Student: The target is holo-[acyl-carrier-protein] synthase from an Actinomycetes bacterium: MIIGVGVDLVDLSRFENSLEKNPGLLEKIFHTDERDAAPRTLAGRFAAKEALVKVFGDSKPMRWHDVRVSKDELGKPFIELFDGTAEYARSRGIKNLHLSISHDGNSAIAFLVAEDGA

The starting nanobody, numbered sequentially, is: QVQLVESGGGSVQAGGSLRLSCAASGQTLSRYVFGWFRQAPGKEREGVAALWWSDGRTYYADSVKGRFTVSLDNAKNTVYLQMNSLKPEDTALYYCAARKITGGSVILFVNYDYWGQGTQVTVSA

The predicted pose of the binder on its target:
């Protein structure tokens, strides 16, 4: 059963400008394992974390460094949850997350589906 | 399918050490995240350590970080939990569990498909 969905759209230029204006923002949002990536990739990962907030319906349970977005062996987006954010997802009955990220023009979009694995 | 058998539990005095073993059998074990869980009487089962079979990444709960070490012996298909500096609050039934990595996600200590029967660890003051 689907427990929730989330979508987030990110303006690439605005995102890149935010990172330049506030160097601490990169460290705030991204785990060390995520930071060595092109700005376009970072924007998609940011969109994925924002999409997770929309799955939860509340930003408070989501901690930026509890969420890591990377790619699997086929280059597909992969998401891992840790610590308090993982515990919250469990409390909601979430067993699986399905992530898709797309880029076109000056935009990145992330789509996230949460299910109970039934 | 995956089958898991724990061993190595027992009684030890506070400050002592034990090593638990989780013998795994099944196909494509590299597609799994392994976890050690524990359950004390009257408490919910909690995850204490995890190991990604494929690349050896590990993760530890704050309550055991620095005292417990998880490791893998690929030749024996065995995951170990080395428990040092044991405390009475570590007393619990310890389980090995495995979760297949599917769907493009892993939620730590969530949705484990295969479980061992558990091995008892008792730490006396």
């Amino acid at each position: 059963m689907i427990i929730g969905v989330g979508v987030d759209l990110v303006d690439l230029s605005r995102f890149e400008n935010s990172l330049e204006k506030n160097p601490g923002l990169l460290e705030k949002i991204f785990h060390t394992d995520e930071r060595d990536a092109a700005p376009r990739t970072l924007a998609g990962r940011f969109a994925a974390k924002e999409a997770l907030v929309k799955v939860f319906g509340d930003s408070k349970p989501m901690r930026w460094h509890d969420v890591r977005v990377s790619k699997d062996e086929l280059g597909k987006p992969f998401i891992e949850l840790f610590d308090g954010t993982a515990e919250y997802a469990r409390s909601r009955g979430i067993k699986n997350l399905h992530l898709s990220i797309s880029h076109d023009g000056n935009s990145a979009i992330a789509f996230l589906v949460a299910e109970d694995g039934a | 399918q995956v089958q898991l058998v724990e061993s190595g539990g027992g009684s030890v005095q506070a400050g002592g050490s034990l090593r638990l073993s989780c013998a795994a059998s099944g196909q494509t074990l590299s597609r799994y995240v392994f976890g050690w869980f524990r359950q004390a009487p009257g408490k919910e089962r909690e995850g204490v350590a995890a190991l990604w079979w494929s690349d050896g990444r590990t993760y530890y709960a704050d309550s055991v970080k620095g005292r417990f070490t998880v490791s893998l012996d690929n030749a024996k298909n065995t995951v170990y939990l080395q428990m040092n500096s044991l405390k009475p609050e570590d007393t619990a039934l310890y389980y090995c569990a495995a979760r297949k990595i599917t769907g493009g996600s892993v939620i730590l200590f969530v949705n484990y498909d295969y479980w061992g029967q558990g091995t008892q660890v008792t730490v006396s003051a």

Tutor: All structures and effects here are computed, not measured by experiment.

Student: The first candidate carries p.Ser105Gly, p.Val106Gly and p.Asn111Val in CDR3. On the target, Ser105 touches Ile79 and Leu97, Val106 touches Phe78 and pairs backbones with Ile79 and Leu81, and Asn111 meets Lys95. Should it keep, gain or lose binding?

Tutor: It is likely to lose substantially, and has no reliable pose. Adjacent glycines may loosen the segment that pairs with the target's strand.

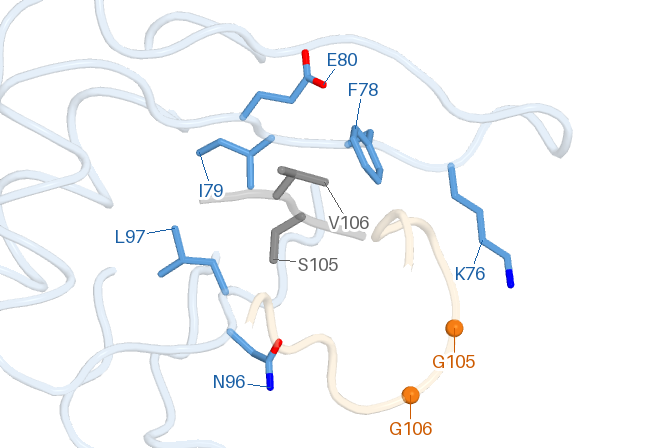
Mutations p.Val106Gly and p.Ser105Gly overlaid on the earlier pose near target Phe78, Ile79 and Leu97, with old side chains gray, new ones orange and target residues blue. Throughout, dashed lines are the polar contacts of just the one model drawn; the text follows the consensus of the predictions, so the two can differ.

Student: Are p.Tyr59Leu, p.Ile107Pro and p.Asn111Tyr favourable together? Tyr59, in CDR2, contacts the target's Phe82 and Asp83; Ile107 nestles among its Leu81, Ala86, Ala89, Ile94 and Leu97.

Tutor: They are predicted to be very unfavourable, leaving the placement uncertain. Leucine cannot hydrogen-bond to Asp83, and proline probably fills that hydrophobic pocket poorly.

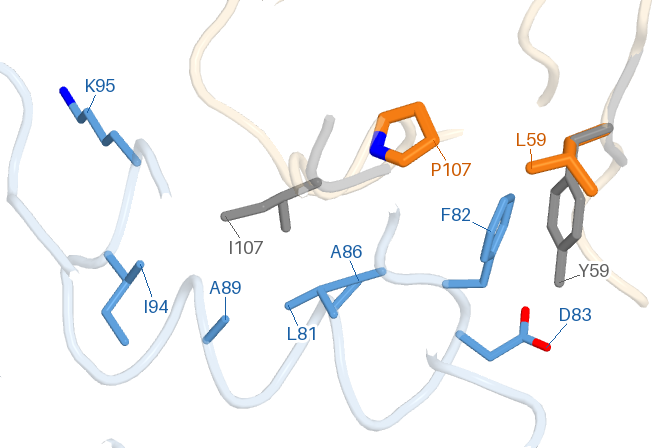
Mutations p.Ile107Pro and p.Tyr59Leu overlaid on the earlier pose near target Leu81, Phe82 and Asp83.

Student: Is a candidate with p.Gly104Ala, p.Ile107Tyr and p.Leu108Glu worse than the incumbent? Gly104 and Leu108 pair backbones with the target's Ile79 and Leu81 respectively, and Leu108 also touches its Phe82.

Tutor: Yes, far worse in the prediction, with no dependable pose. Tyrosine may overfill the pocket, while glutamate puts charge beside a hydrophobic surface.

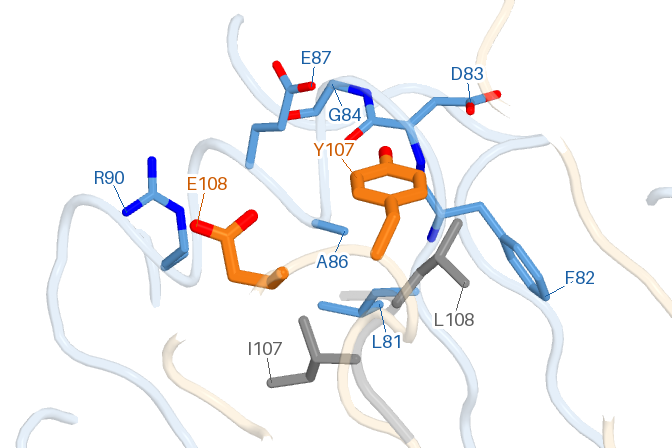
Mutations p.Ile107Tyr and p.Leu108Glu overlaid on the earlier pose near target Leu81, Phe82 and Ala86.

Student: What is expected of p.Arg57Tyr, p.Ile107Tyr and p.Asn111Gln? Arg57, in CDR2, forms a salt bridge with the target's Glu80.

Tutor: A likely loss of binding, and no settled placement. The salt bridge is forfeited and the pocket again receives tyrosine, though their effects cannot be separated.

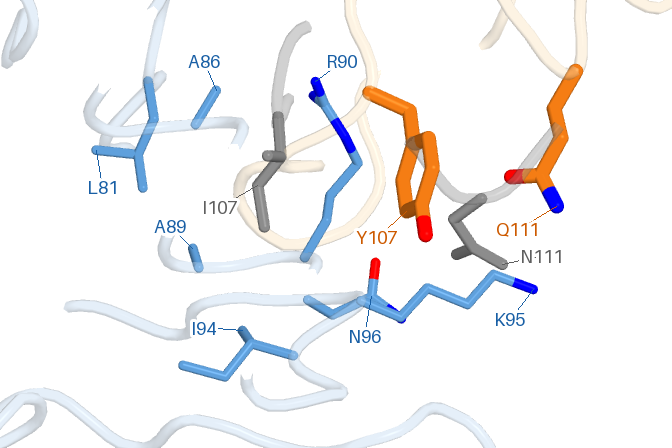
Mutations p.Ile107Tyr and p.Asn111Gln near target Leu81, Ile94 and Lys95.

Student: Is combining p.Gly103Trp, p.Gly104Ser and p.Ser105Asn favourable? Gly103's backbone hydrogen-bonds to the target's His98, and Ser105 bonds to its Leu97 backbone.

Tutor: It looks strongly unfavourable, with no convincing modelled pose. This stretch lies close against the target and may lack room for larger side chains.

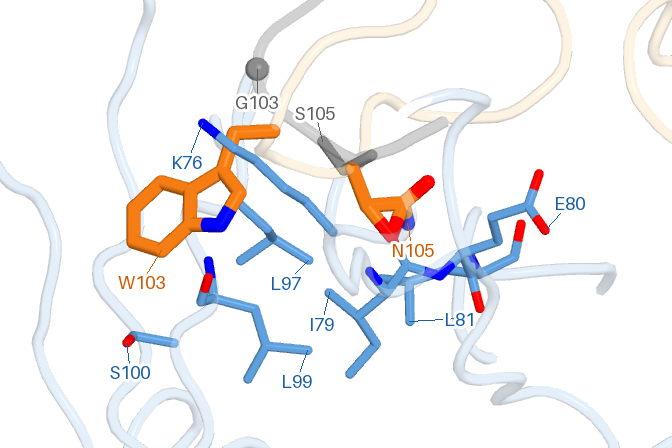
Mutations p.Ser105Asn and p.Gly103Trp near target Ile79 and Leu97.

Student: Do p.Gly104Trp, p.Ser105Trp and p.Leu108Ile, at positions contacting the target's Ile79, Leu97 and Leu81, make a worse binder?

Tutor: Yes, predicted binding is much worse and the pose unresolved. Neighbouring tryptophans plausibly crowd the backbone pairing, obscuring any effect of the isoleucine.

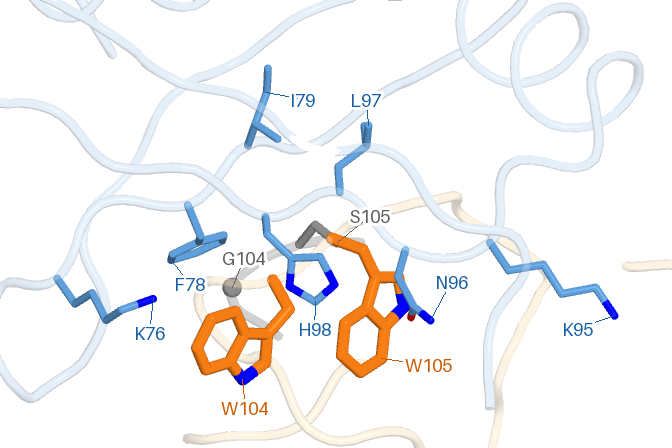
Mutations p.Ser105Trp and p.Gly104Trp near target Phe78, Ile79 and Leu97.

Student: Would p.Asn111Ala alone, where asparagine rests against the target's Lys95, keep, gain or lose binding?

Tutor: It is likely to gain, and becomes the incumbent. Alanine still touches Lys95, and the binder's Trp52 now meets target Phe82. Asparagine makes no hydrogen bond in this pose, so its polar group may be dispensable.

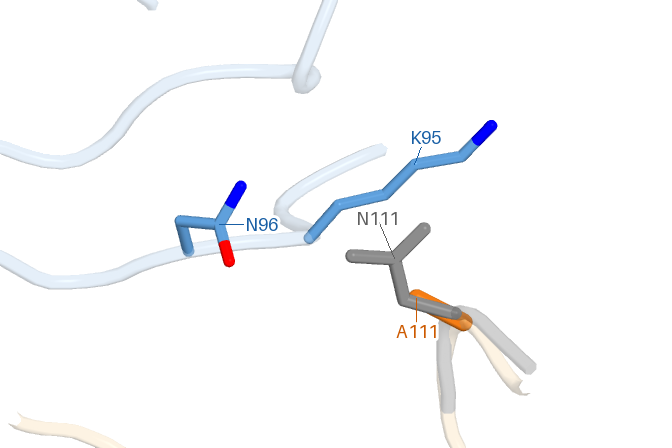
Mutation p.Asn111Ala beside target Lys95 and Asn96.

Student: State whether p.Leu108Pro is favourable, given the leucine's backbone pairing with target Leu81 and its contact with Phe82.

Tutor: It is computed to be very unfavourable, with no trustworthy pose. Proline lacks a backbone NH, which probably disrupts the pairing in this arrangement.

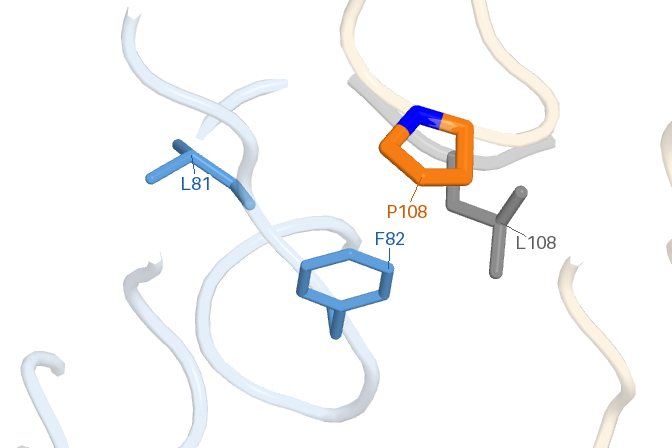
Mutation p.Leu108Pro beside target Leu81 and Phe82.

Student: Is the combination of p.Tyr59Thr, p.Ser105Gly and p.Leu108Pro worse than the incumbent? The old residues contact the target's Phe82 and Asp83, Ile79 and Leu97, and Leu81 and Phe82, respectively.

Tutor: No, it is predicted to be far better, and takes over with a shifted pose. Thr59 keeps Phe82 and hydrogen-bonds to both the side chain and backbone of target Asp83. Gly105 makes only glancing contact, while Pro108 sits against target Leu81 and Ala86, its backbone bonding to Arg90.

The binder's Arg31 gains a salt bridge to target Glu73, and its Asp55 nears the like-charged Asp33. Binder Arg57 loses target Glu80, and Arg99 loses Lys95 and Asn96. Since proline alone fares badly, its partners probably permit an arrangement that accommodates it.

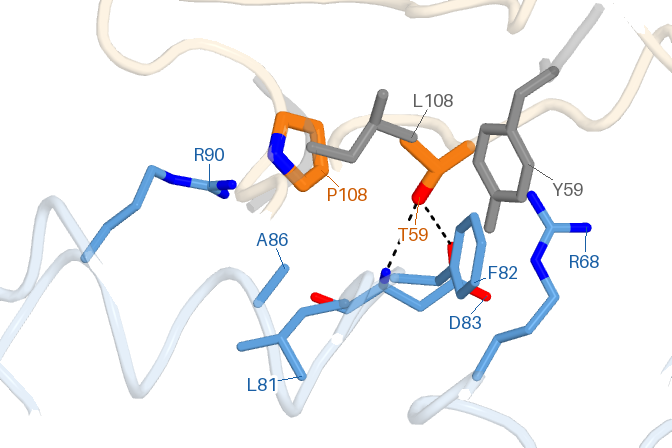
Mutations p.Leu108Pro and p.Tyr59Thr near target Leu81, Asp83, Ala86 and Arg90.

Student: What should p.Arg31His with p.Ala111Asn do to binding? Arg31, in CDR1, pairs with target Glu73, while Ala111 now has no consistent contact.

Tutor: A gain is likely, so this is the new incumbent. Histidine hydrogen-bonds to Glu73, and the restored asparagine bonds to the target's Asn96 and Lys95 backbone. The shift seems to give asparagine partners it previously lacked, though neither mutation is isolated.

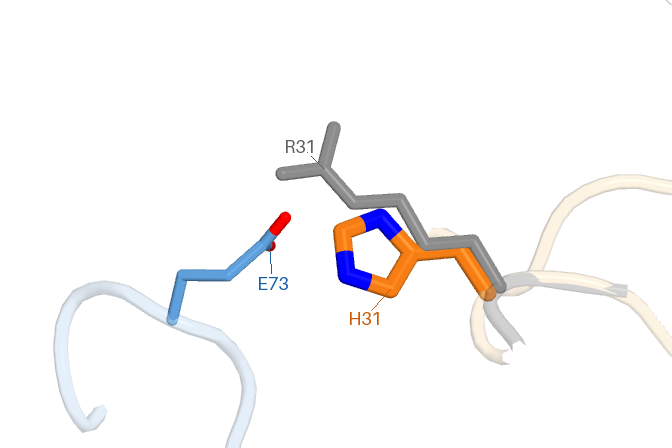
Mutation p.Arg31His beside target Glu73.

Student: Is p.Arg57Tyr favourable by itself? The arginine now lies against the target's His31 and Phe82, near its like-charged Arg68, and hydrogen-bonds to that histidine and the His65 backbone.

Tutor: The prediction is strongly unfavourable, without a credible pose. Arginine's reach and hydrogen bonding apparently outweigh any repulsion.

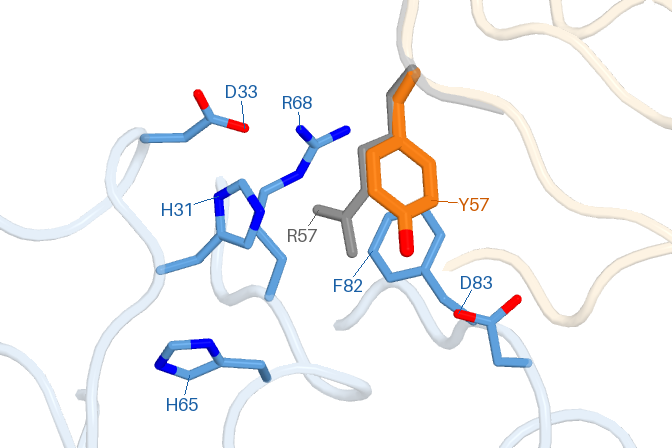
Mutation p.Arg57Tyr overlaid on the earlier pose near target His31, His65 and Arg68.

Student: Are p.Arg57Asn, p.Thr102Glu and p.Asn111Val together worse than the incumbent? Arg57 and Asn111 make the bonds just described, and Thr102 grazes target Phe78.

Tutor: Yes, much worse by prediction, with the placement in doubt. Asparagine may be too short to replace arginine, and valine's side chain cannot hydrogen-bond.

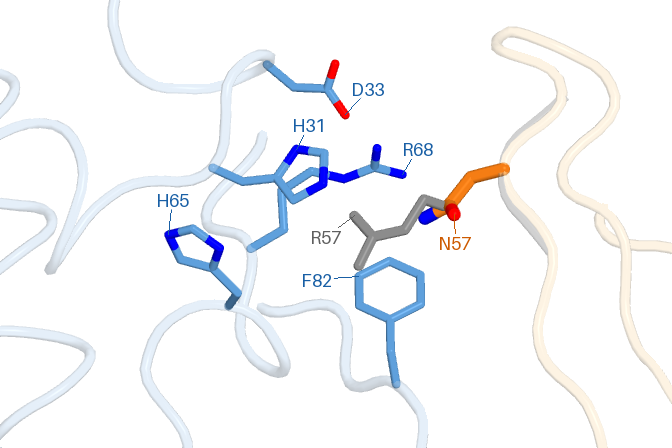
Mutation p.Arg57Asn overlaid on the earlier pose near target His31, His65 and Phe82.

Student: Would p.Ile107Leu keep, gain or lose binding? Ile107 now fits against the target's Arg90, Ile94, Lys95 and Leu97.

Tutor: It is likely to lose heavily. Leucine retains only Arg90. The binder's Ile101, Gly104 and Val106 lose their respective contacts with target Phe78, Leu97 and Glu80, although its Tyr60 gains a backbone bond to Asp83. Isoleucine's branching close to the backbone may hold the whole loop in place.

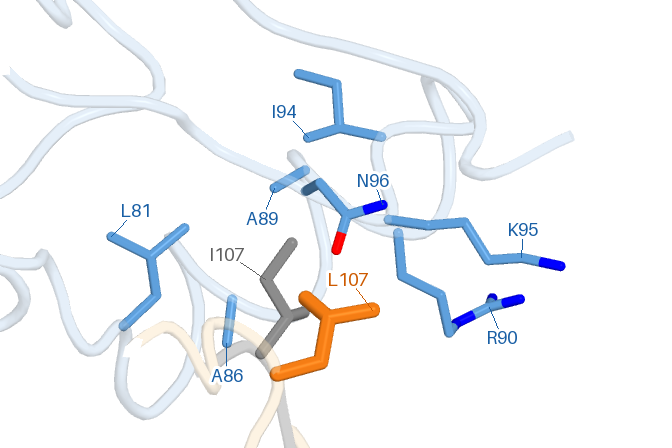
Mutation p.Ile107Leu near target Arg90, Ile94 and Lys95.

Student: Are p.Trp52Val, p.Gly103Met and p.Pro108Ile favourable? Trp52 hydrogen-bonds to target Glu80 and covers Phe82, Gly103 brushes its Phe78 and Leu97, and Pro108 meets its Leu81, Ala86 and Arg90.

Tutor: They are expected to be very unfavourable, and no firm pose emerges. Valine lacks tryptophan's broad ring and hydrogen-bond donor, and the other mutations may reshape CDR3.

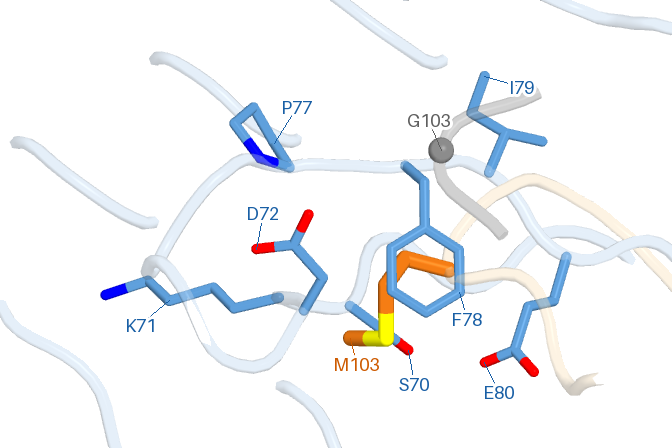
Mutation p.Gly103Met overlaid on the earlier pose near target Phe78 and Ile79.

Student: Is a candidate with p.Gly103Pro, p.Gly104Leu and p.Ile107Lys worse? Gly103 makes light contact, Gly104 now pairs backbones with target Leu97, and Ile107 occupies the pocket.

Tutor: Yes, predicted binding is far worse, with no reliable placement. Replacing the glycines may distort the loop, and lysine brings positive charge near the target's Arg90 and Lys95.

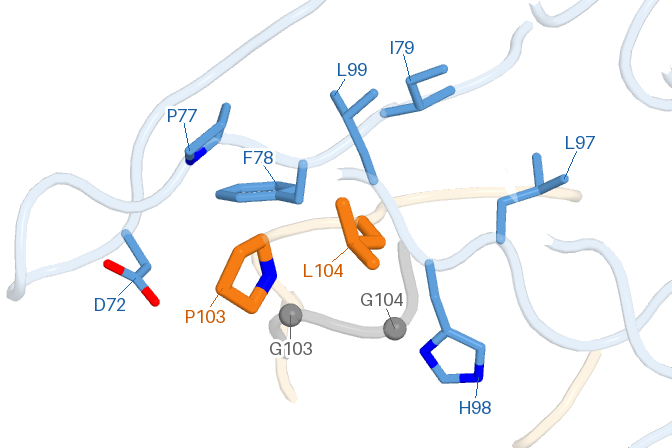
Mutations p.Gly104Leu and p.Gly103Pro overlaid on the earlier pose near target Phe78 and Leu97.

Student: Which design comes out best overall?

Tutor: The one carrying p.Arg31His, p.Tyr59Thr, p.Ser105Gly and p.Leu108Pro, with Asn111 restored. Its predicted binding is far better than the start's, and its interface is modelled with confidence: QVQLVESGGGSVQAGGSLRLSCAASGQTLSHYVFGWFRQAPGKEREGVAALWWSDGRTTYADSVKGRFTVSLDNAKNTVYLQMNSLKPEDTALYYCAARKITGGGVIPFVNYDYWGQGTQVTVSA

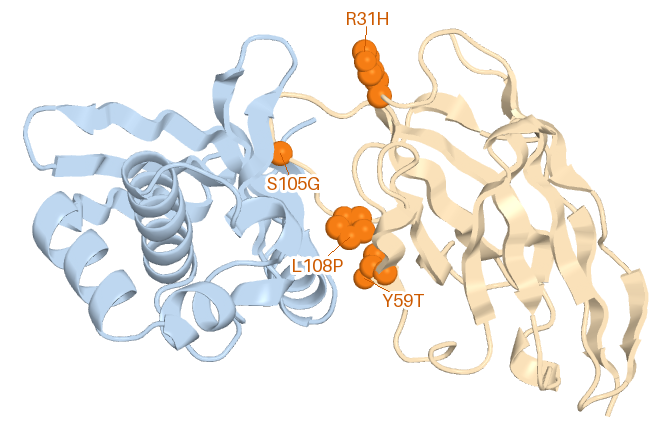
The final complex, with the target pale blue, the binder pale orange and side chains differing from the start as orange spheres.

Student: What does this target want from a binder?

Tutor: The predictions favour a CDR3 that pairs backbones with the target's strands, Gly104 with Leu97 and Val106 with Ile79 and Leu81, anchored by isoleucine at binder position 107. They favour glycines at 103 to 105, and proline at 108 when accompanied by Thr59 and Gly105.

Around that loop, the favoured binder offers Trp52 to target Glu80 and Phe82, Arg57 to target His31 and His65, and Thr59 to Asp83. Its own His31 bonds to Glu73, and Asn111 suits Lys95 and Asn96 in the shifted pose.

The clearest things to avoid are leucine at 107, tyrosine at 57 and proline at 108 on its own. Bulk at 103 to 105 also looks harmful, though that evidence comes only from combined mutations.